The target is a cyclic nucleotide-binding domain-containing protein from Pseudomonadota.

Target sequence: MKKMELNSGNTIFKKGDPSDGLYIVGKGSVGIYFPTNHTMEKPDIVLKANEIVGEMGVIDIAPRMATAKALEDSVIIFVSTKEFEKKLEDSDMIIRGVMAILSERLRDIQKRR

Starting antibody Fv, numbered sequentially along each chain: VH: QVQLVESGGGVVRPGRSLRLSCAASGFTFSSYDMNWVRQAPGKGLEWVAYISNSGSRKYYRDSVKGRFTISRDDSKNTLYLQMNSLRTEDTAVYYCAREDHYIEGGVNYFQGMGVWGLGTTVTVSS VL: DIVMTQSPLSLSVTPGEPASISCRSSQSEENRYGPKLNDWYLQKPGHSPQLLIYLGSNLASGVPDRFSGSGSGTEYTLKISRVEAEDVGVYYCMQEVGDQRTFGQGTKLEIK

Co-folded model of the target and the binder:
């Protein structure tokens, strides 16, 4: 794990980037911007302390689905994909299956028709 | 050489105030988060307070909230701890500690409290 | 509030032998799902504390590789593969959760 400090406006990752890990908000806040948010003036989702960002691409082994930026000076905890995969491999098979199902359901809800 | 030197300790009665100072040298003080950590006689380490490099974030252990104030003066390379309404349980050696970090790609990566002072003794007794 | 419990509270080790110190954090609603950032410190007799391990397993600058850190969940372990005379002192785990930093009660390591 890494403990990181970001300034307001710093980009954490962009849509299409490789999912190299997930981030946990320790302090501050993170804005999520879906590709349909062309102005980037207002985040589609605001994540605060103890919330997770970038987990979907790590769970599904897929590129970033959105852009993430610090909305204020923030402290973020990075957990690499390898660290996450190791923890997932050591977990109960049912827990692993439930996480995969929940991830797929969230992606389906986020898609627009 | 990187160095932290605490001062301002002493013997005081309960209810009184003290201000501790920590003089920093050998590094760019304004770039580092800082902590106060104390150790009562014969006891373990106890974190007291934290201040970010900009001074925008300050955190305190619950038992000192409202009584202690951490501050910094980057022009003097000095960290402060204002201790008001002192109690006998505040008796300890007080250390200042620098939170180490490195910058890569414009991002600050923290590495724990890697530099410590020698401490200053505060005794609160009637 | 988080309580950090170290085990054992004291160790007496023959030089060249391994040592292992564990640290267990209590759980609260504040830290149930949040990140737990664990460090290890050594305080040698008559000295200020020094950082050994940060963020669970990273060696601090200048720390010999006979020291290692590991753990997950609420259990964290410091290992010394071969204890040397200079390793004498009190070892503290420290955990950062949210705004708070909490040290364990310490483990005293002595040479037998």
């Amino acid at each position: 794990m890494k403990k990181m400090e970001l300034n307001s406006g710093n980009t954490i990752f962009k849509k299409g980037d490789p999912s190299d890990g997930l981030y946990i908000v320790g302090k501050g806040s993170v804005g999520i911007y879906f590709p349909t948010n062309h102005t980037m003036e207002k985040p589609d989702i605001v994540l605060k302390a103890n919330e997770i960002v970038g987990e979907m691409g790590v769970i599904d082994i897929a590129p970033r689905m959105a852009t993430a930026k610090a909305l204020e000076d923030s402290v973020i905890i990075f957990v690499s994909t390898k660290e996450f995969e190791k923890k997932l491999e050591d977990s109960d098979m049912i827990i692993r299956g439930v996480m995969a199902i929940l991830s797929e359901r969230l992606r389906d809800i986020q898609k627009r028709r | 050489q990187v160095q932290l030197v605490e001062s301002g300790g002493g013997v005081v009665r309960p209810g009184r105030s003290l201000r501790l100072s920590c003089a920093a040298s050998g590094f760019t003080f304004s770039s580092y988060d800082m902590n106060w950590v104390r150790q009562a006689p014969g006891k373990g380490l106890e974190w007291v307070a934290y201040i970010s490099n900009s001074g925008s974030r300050k955190y305190y252990r619950d038992s000192v909230k409202g009584r202690f104030t951490i501050s910094r003066d980057d022009s003097k390379n000095t960290l402060y701890l204002q201790m008001n309404s002192l109690r006998t349980e505040d008796t300890a050696v007080y250390y200042c500690a620098r939170e180490d970090h490195y910058i890569e790609g414009g991002v600050n990566y923290f590495q724990g409290m890697g530099v410590w002072g020698l401490g200053t003794t505060v005794t609160v007794s009637s | 509030d988080i309580v950090m419990t170290q085990s054992p509270l004291s160790l007496s080790v023959t030089p060249g032998e391994p040592a292992s110190i564990s640290c267990r954090s209590s759980q609260s609603e504040e830290n149930r799902y949040g990140p737990k950032l664990n460090d290890w410190y050594l305080q040698k007799p008559g000295h200020s504390p020094q950082l050994l391990i940060y963020l669970g397993s990273n060696l601090a600058s200048g720390v010999p590789d006979r020291f290692s850190g590991s753990g997950s969940g609420t259990e964290y372990t410091l290992k010394i593969s071969r204890v040397e005379a200079e390793d004498v002192g009190v070892y503290y785990c420290m955990q950062e959760v949210g705004d708070q930093r909490t040290f364990g009660q310490g483990t005293k390591l002595e040479i037998k």

All structures and binding effects described here are computed, not measured.

## Step 1: heavy N108H

Q: Heavy Asn108 lies in CDR-H3, and its contacts are unknown because the starting design cannot be placed reliably on the target. Which is predicted to bind more strongly, heavy N108H or the start?

A: Neither; they look equivalent. Placement remains uncertain with histidine, and the start stays the running best.

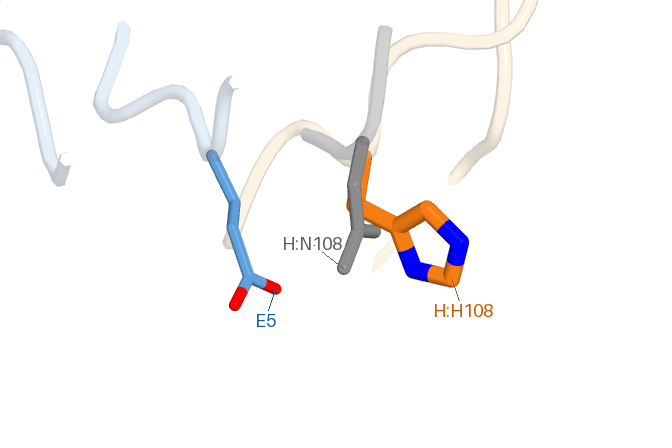
Heavy N108H near target Glu5, with the old side chain in gray, the new one in orange and the target's residue in blue. Only one of the repeated predictions is pictured each time, with dashes for its possible hydrogen bonds; the text counts only contacts that most of the models share.

## Step 2: heavy N108S and F110G

Q: Heavy N108S and F110G shrink two CDR-H3 residues with no established partners. If you try both, what do you anticipate for binding?

A: A predicted decline, again without a dependable pose. Trading an aromatic ring for glycine may loosen the loop, but either mutation could be responsible.

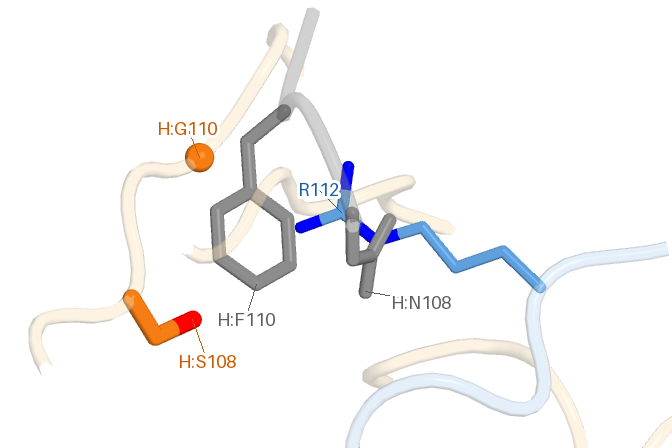
Heavy N108S and F110G with target Arg112, the old binder laid onto the new pose.

## Step 3: light E30R and G98V

Q: Light E30R reverses a charge in CDR-L1, and light G98V adds a branched side chain in CDR-L3; neither site has known contacts. True or false: the pair is expected to favor binding over the running best.

A: False; it is predicted to disfavor binding. There is no trustworthy interface to explain why.

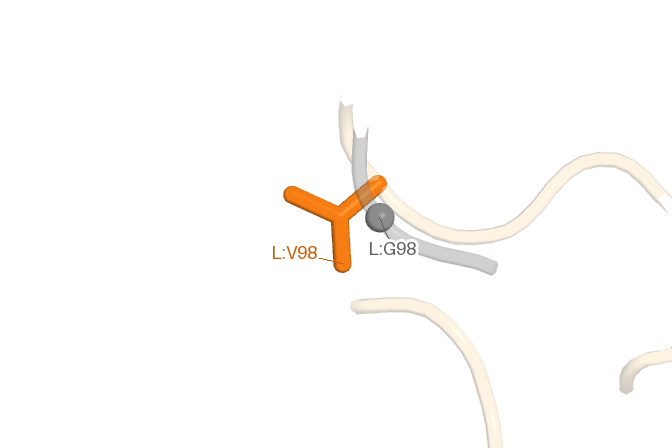
Light G98V, with the old binder overlaid on the new pose and no target residue close enough to draw.

## Step 4: light E96W

Q: Light Glu96 is a CDR-L3 acid whose partners are unresolved. Which direction does predicted binding move with light E96W?

A: Downward. The lost charge or the bulky indole ring might be the cause, but the pose is too doubtful to tell.

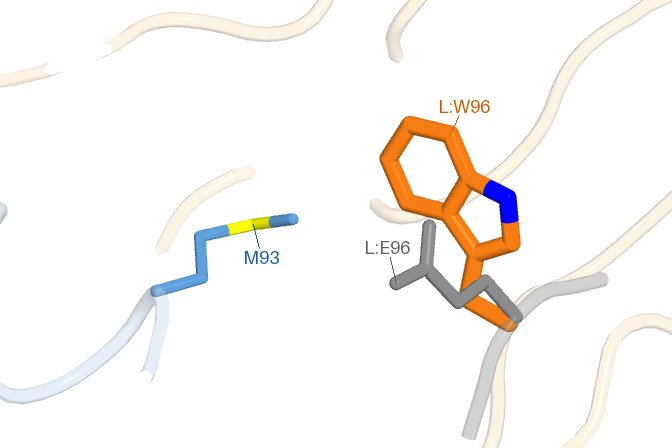
Light E96W with target Met93, the old binder superimposed on the new pose.

## Step 5: heavy Y59H

Q: Heavy Tyr59, in CDR-H2, has no assignable contacts in the running best. Does heavy Y59H represent a predicted improvement in binding?

A: No, a regression. Histidine has a shorter reach and lacks tyrosine's hydroxyl, though no reliable contacts tie either difference to the result.

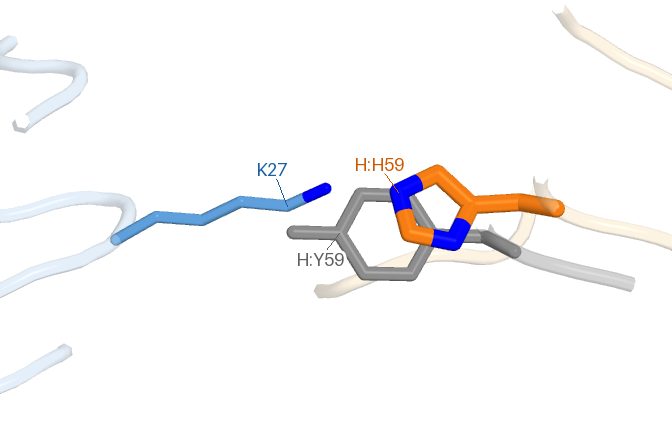
Heavy Y59H near target Lys27.

## Step 6: heavy N108P and light L37F

Q: Heavy N108P constrains the CDR-H3 backbone, and light L37F enlarges a CDR-L1 side chain. What the old residues touch is unclear. How does the pair rank against the running best?

A: The running best is predicted to bind more strongly. The variant's placement is unsettled, and any cost of losing the backbone NH to proline cannot be separated from the effect of phenylalanine.

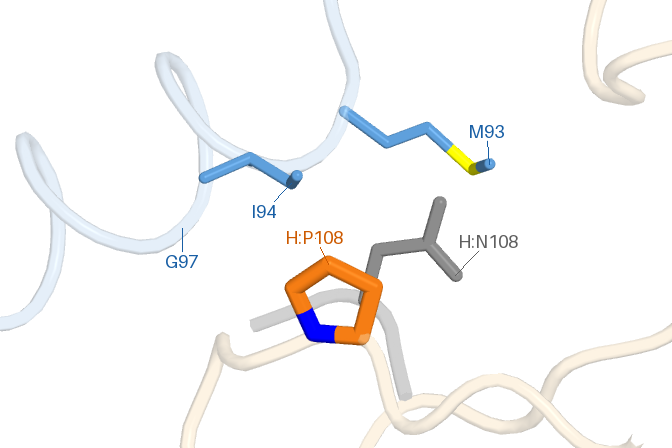
Heavy N108P with target Met93, Ile94 and Gly97, the old binder laid onto the new pose.

## Step 7: light L55G

Q: Light Leu55 sits in CDR-L2, its target neighbors undetermined. What would you expect from light L55G?

A: A decline in computed binding. Glycine removes hydrophobic surface and adds flexibility, both plausible costs, but no firm pose supports either explanation.

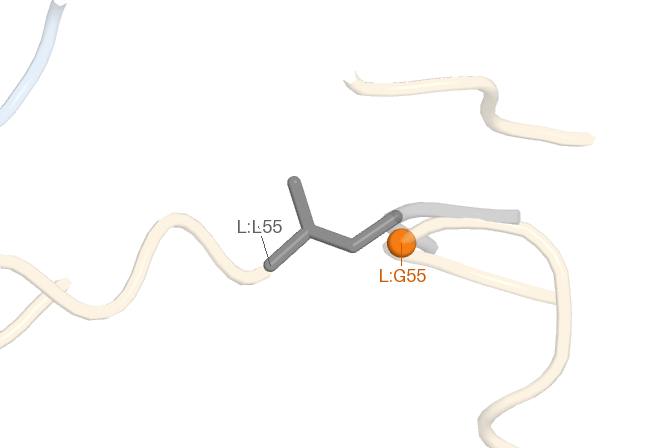
Light L55G, with the old binder overlaid on the new pose and no target residue within drawing distance.

## Step 8: light P35R

Q: Light Pro35, in CDR-L1, also lacks defined contacts. True or false: light P35R is predicted to favor binding relative to the running best.

A: False; the prediction is weaker binding. A rigid residue becomes long and positively charged, but with the pose uncertain the cause stays open.

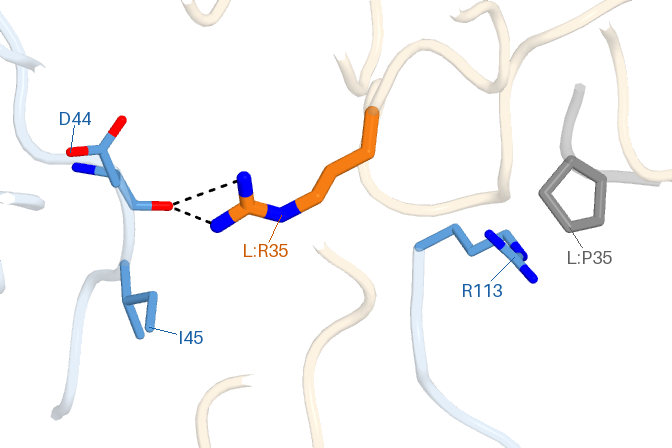
Light P35R with target Asp44, Ile45 and Arg113, the old binder superimposed on the new pose.

## Step 9: light E96D and D99Q

Q: In CDR-L3, light E96D shortens one acid and light D99Q neutralizes another, neither with a known partner. Which way does computed binding move?

A: Downward, so the start remains the running best. Acidic reach or charge may matter here, but the mutations come together and yield no credible interface.

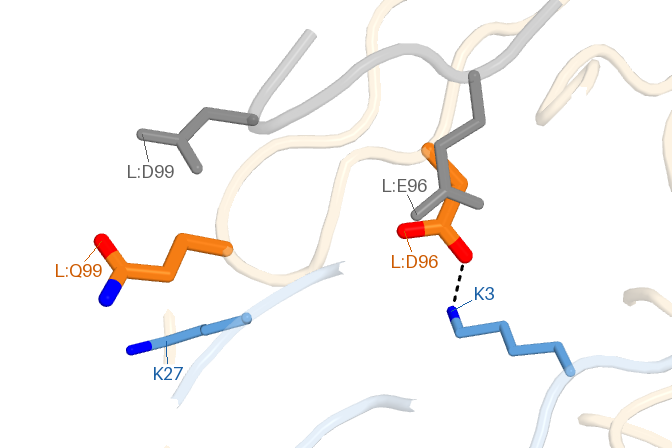
Light E96D and D99Q with target Lys3 and Lys27.

## Step 10: light G56E

Q: Light Gly56, in CDR-L2, has no side chain and no established contacts. Is light G56E an improvement?

A: Yes, predicted binding improves, and this variant becomes the running best. The binder now takes a defined pose, with light Glu56 resting against target Met1 and forming a salt bridge to Lys87 on a target helix. That charge pair probably helps anchor the loop in a way glycine cannot.

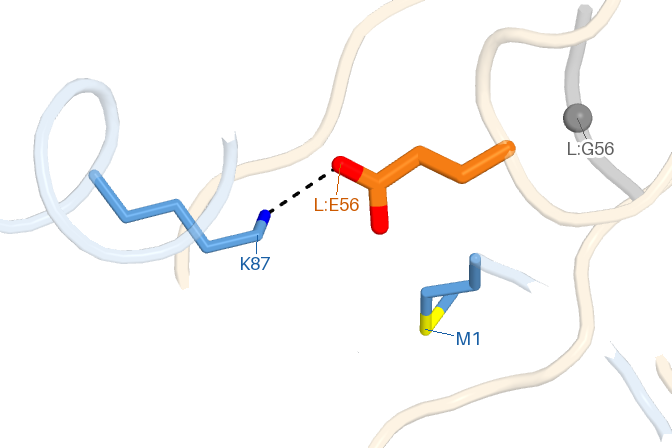
Light G56E with target Met1 and Lys87.

## Step 11: light N58I

Q: Light Asn58, in CDR-L2, hydrogen-bonds to the backbone of target Met1. Which is predicted to bind more strongly, light N58I or the running best?

A: The running best, by a wide margin. The variant no longer settles reliably on the target. Isoleucine's side chain cannot make hydrogen bonds, which suggests that this polar link helps hold the pose.

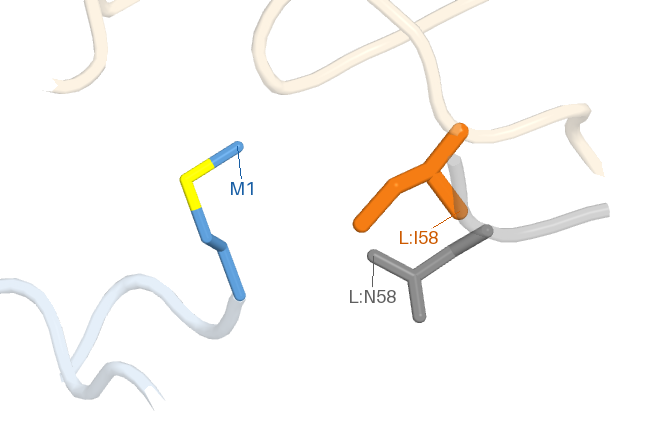
Light N58I beside target Met1.

## Step 12: light L55K and D99L

Q: Light Leu55 in CDR-L2 lies against target Met1, Lys2 and Lys3, while light Asp99 in CDR-L3 forms a salt bridge with target Lys27. What do you anticipate from light L55K plus D99L?

A: A large predicted decline, with loss of the defined pose. The new lysine may be repelled by the target's lysines, and leucine cannot keep the salt bridge. Each mutation's share is unknown.

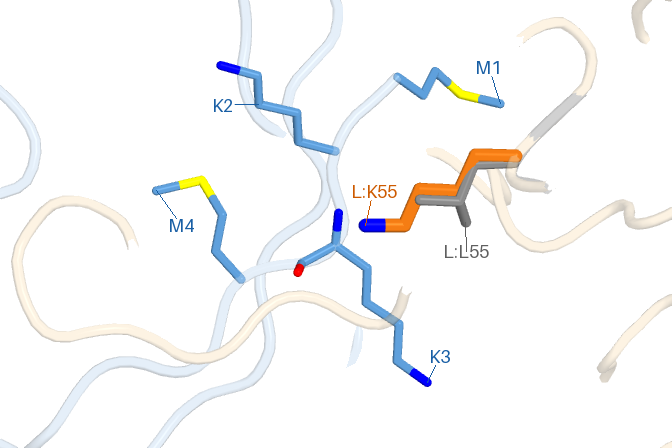
Light L55K with target Met1, Lys2, Lys3 and Met4, the variant laid onto the earlier design's pose.

## Step 13: light E56Y

Q: Light Glu56 contacts target Met1 and pairs with target Lys87. True or false: light E56Y would favor binding relative to the running best.

A: False; predicted binding is far weaker, and placement becomes uncertain. Neither tyrosine nor glycine gives a reliable pose here, so glutamate's advantage probably comes from its charge more than from filling space.

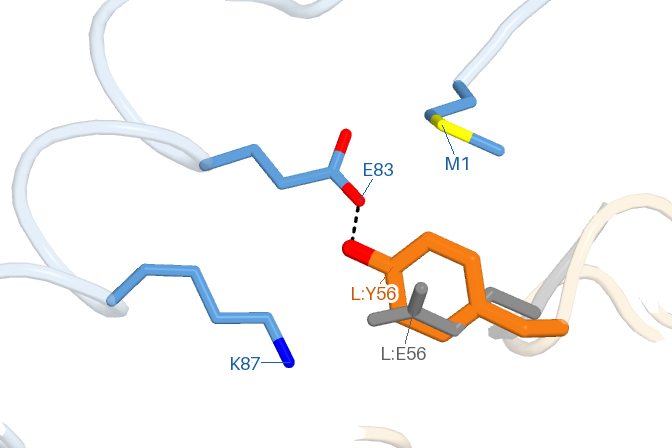
Light E56Y with target Met1, Glu83 and Lys87.

## Step 14: light G98W

Q: Light Gly98, in CDR-L3, only grazes target Lys27. Where does predicted binding go with light G98W?

A: Nowhere; it stays about flat, and the mutation is not kept. Light Trp98 meets target Ala49 and light Leu37 gains contact with target Lys3, but the salt bridge from light Asp99 to target Lys27 disappears. The gains and the loss may cancel.

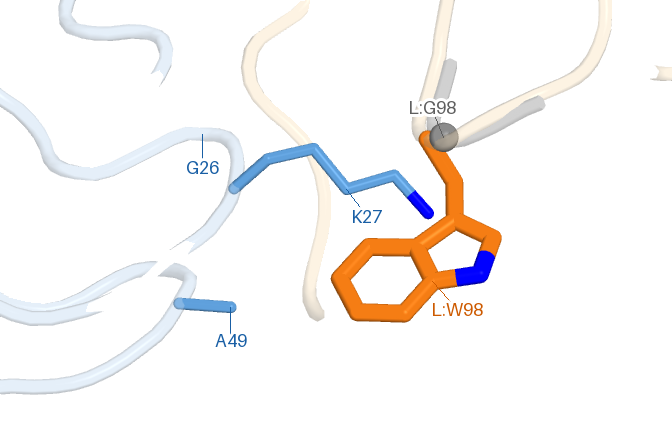
Light G98W with target Gly26, Lys27 and Ala49.

## Step 15: heavy F110R

Q: Heavy Phe110, in CDR-H3, makes a backbone-to-backbone hydrogen bond with target Lys3 and leans on target Lys3 and Glu5. Does heavy F110R improve binding?

A: No; predicted binding is neither better nor worse, so phenylalanine stays. Arginine preserves those contacts and adds a salt bridge to target Glu5, while light Leu37 reaches target Lys3. However, heavy Asp33 now sits close to target Glu5, and repulsion between these acids may offset the gain.

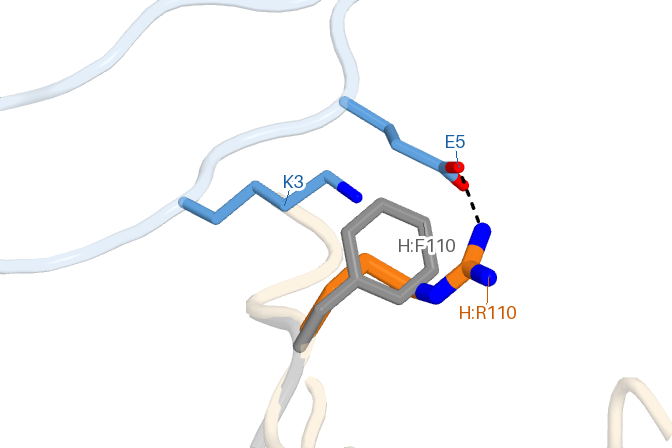
Heavy F110R with target Lys3 and Glu5.

## Step 16: heavy R57D and light P35I

Q: Heavy Arg57 in CDR-H2 forms a salt bridge with target Glu5, and light Pro35 in CDR-L1 touches target Met1 and Ile24. How does heavy R57D plus light P35I rank against the running best?

A: The variant is predicted to bind more strongly, and both mutations carry forward. Heavy Asp57 pairs with target Lys27, which loses its bridge to light Asp99. Light Ile35 gives up target Met1 but keeps target Ile24, and its backbone hydrogen-bonds to target Asn50. The new charge pairing, a backbone freed from proline's ring, or both could explain the gain.

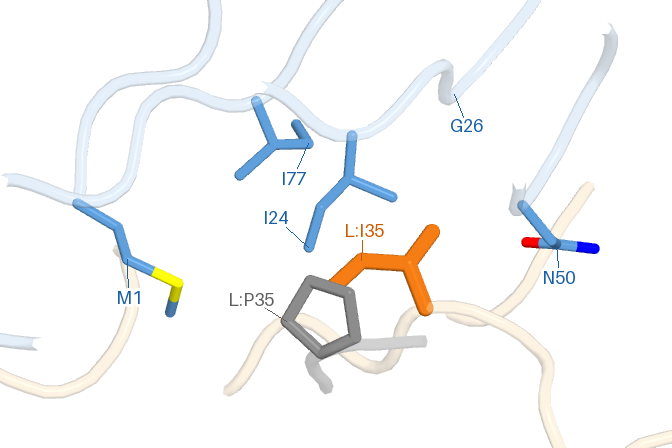
Light P35I with target Met1, Ile24, Gly26, Asn50 and Ile77.

## Step 17: heavy N108R

Q: Heavy Asn108, in CDR-H3, hydrogen-bonds to target Glu5 both backbone to backbone and through its side chain. Which direction does computed binding move with heavy N108R?

A: Upward, making this the running best. Heavy Arg108 keeps the backbone bond, lies along target Glu5 and forms a salt bridge with it. It plausibly supplies the positive partner that this acid lost with heavy R57D. The earlier histidine, serine and proline offer little or no charge, though they were tested in the starting design.

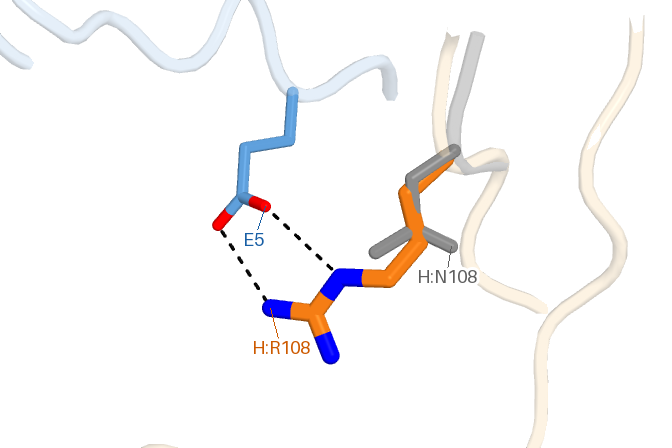
Heavy N108R beside target Glu5.

## The resulting design

The overall best carries heavy R57D and N108R with light P35I and G56E. It is predicted to bind far better than the start, with moderate confidence in the modelled interface.

Final sequence: VH: QVQLVESGGGVVRPGRSLRLSCAASGFTFSSYDMNWVRQAPGKGLEWVAYISNSGSDKYYRDSVKGRFTISRDDSKNTLYLQMNSLRTEDTAVYYCAREDHYIEGGVRYFQGMGVWGLGTTVTVSS VL: DIVMTQSPLSLSVTPGEPASISCRSSQSEENRYGIKLNDWYLQKPGHSPQLLIYLESNLASGVPDRFSGSGSGTEYTLKISRVEAEDVGVYYCMQEVGDQRTFGQGTKLEIK

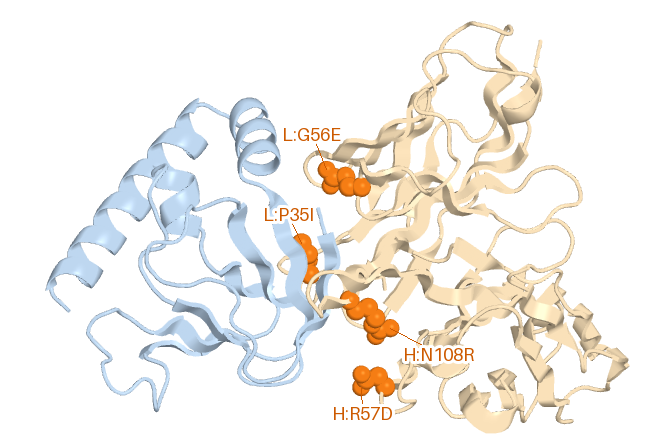
The whole final complex, with the target in pale blue, the binder in pale orange and side chains that differ from the start as orange spheres.

## What this target wants

The predictions favor a binder that grips the first few residues of the target sequence with both chains. CDR-H3 runs along this strand, with the backbones of heavy Arg108 and Phe110 bonded to target Glu5 and Lys3. Heavy Val107 covers target Met4 and Leu6, and heavy Tyr109 covers target Lys2 and Met4. Arginine is favored at heavy 108, while phenylalanine and arginine serve about equally at heavy 110.

The clearest predicted preferences lie in CDR-L2: glutamate at light 56 for target Lys87, and a hydrogen-bonding asparagine at light 58 for the backbone of target Met1. Leucine appears to suit light 55, against target Met1 through Lys3.

Around this core, the model pairs acids with lysines: light Glu96 with target Lys3, and heavy Asp57 with target Lys27, which also hydrogen-bonds to heavy Tyr59. Light Ile35 and Leu37 provide hydrophobic contact with target Ile24 and Ile77, respectively. Heavy Asp57 and light Ile35 are supported only as a pair.

The predictions argue against aromatic replacements for the acids at light 56 and 96, isoleucine at light 58, glycine at light 55, arginine at light 35 and histidine at heavy 59. Lysine at light 55 is suspect too, although it is never tested alone. An added contact is expected to bring little when it costs a salt bridge or draws like charges together.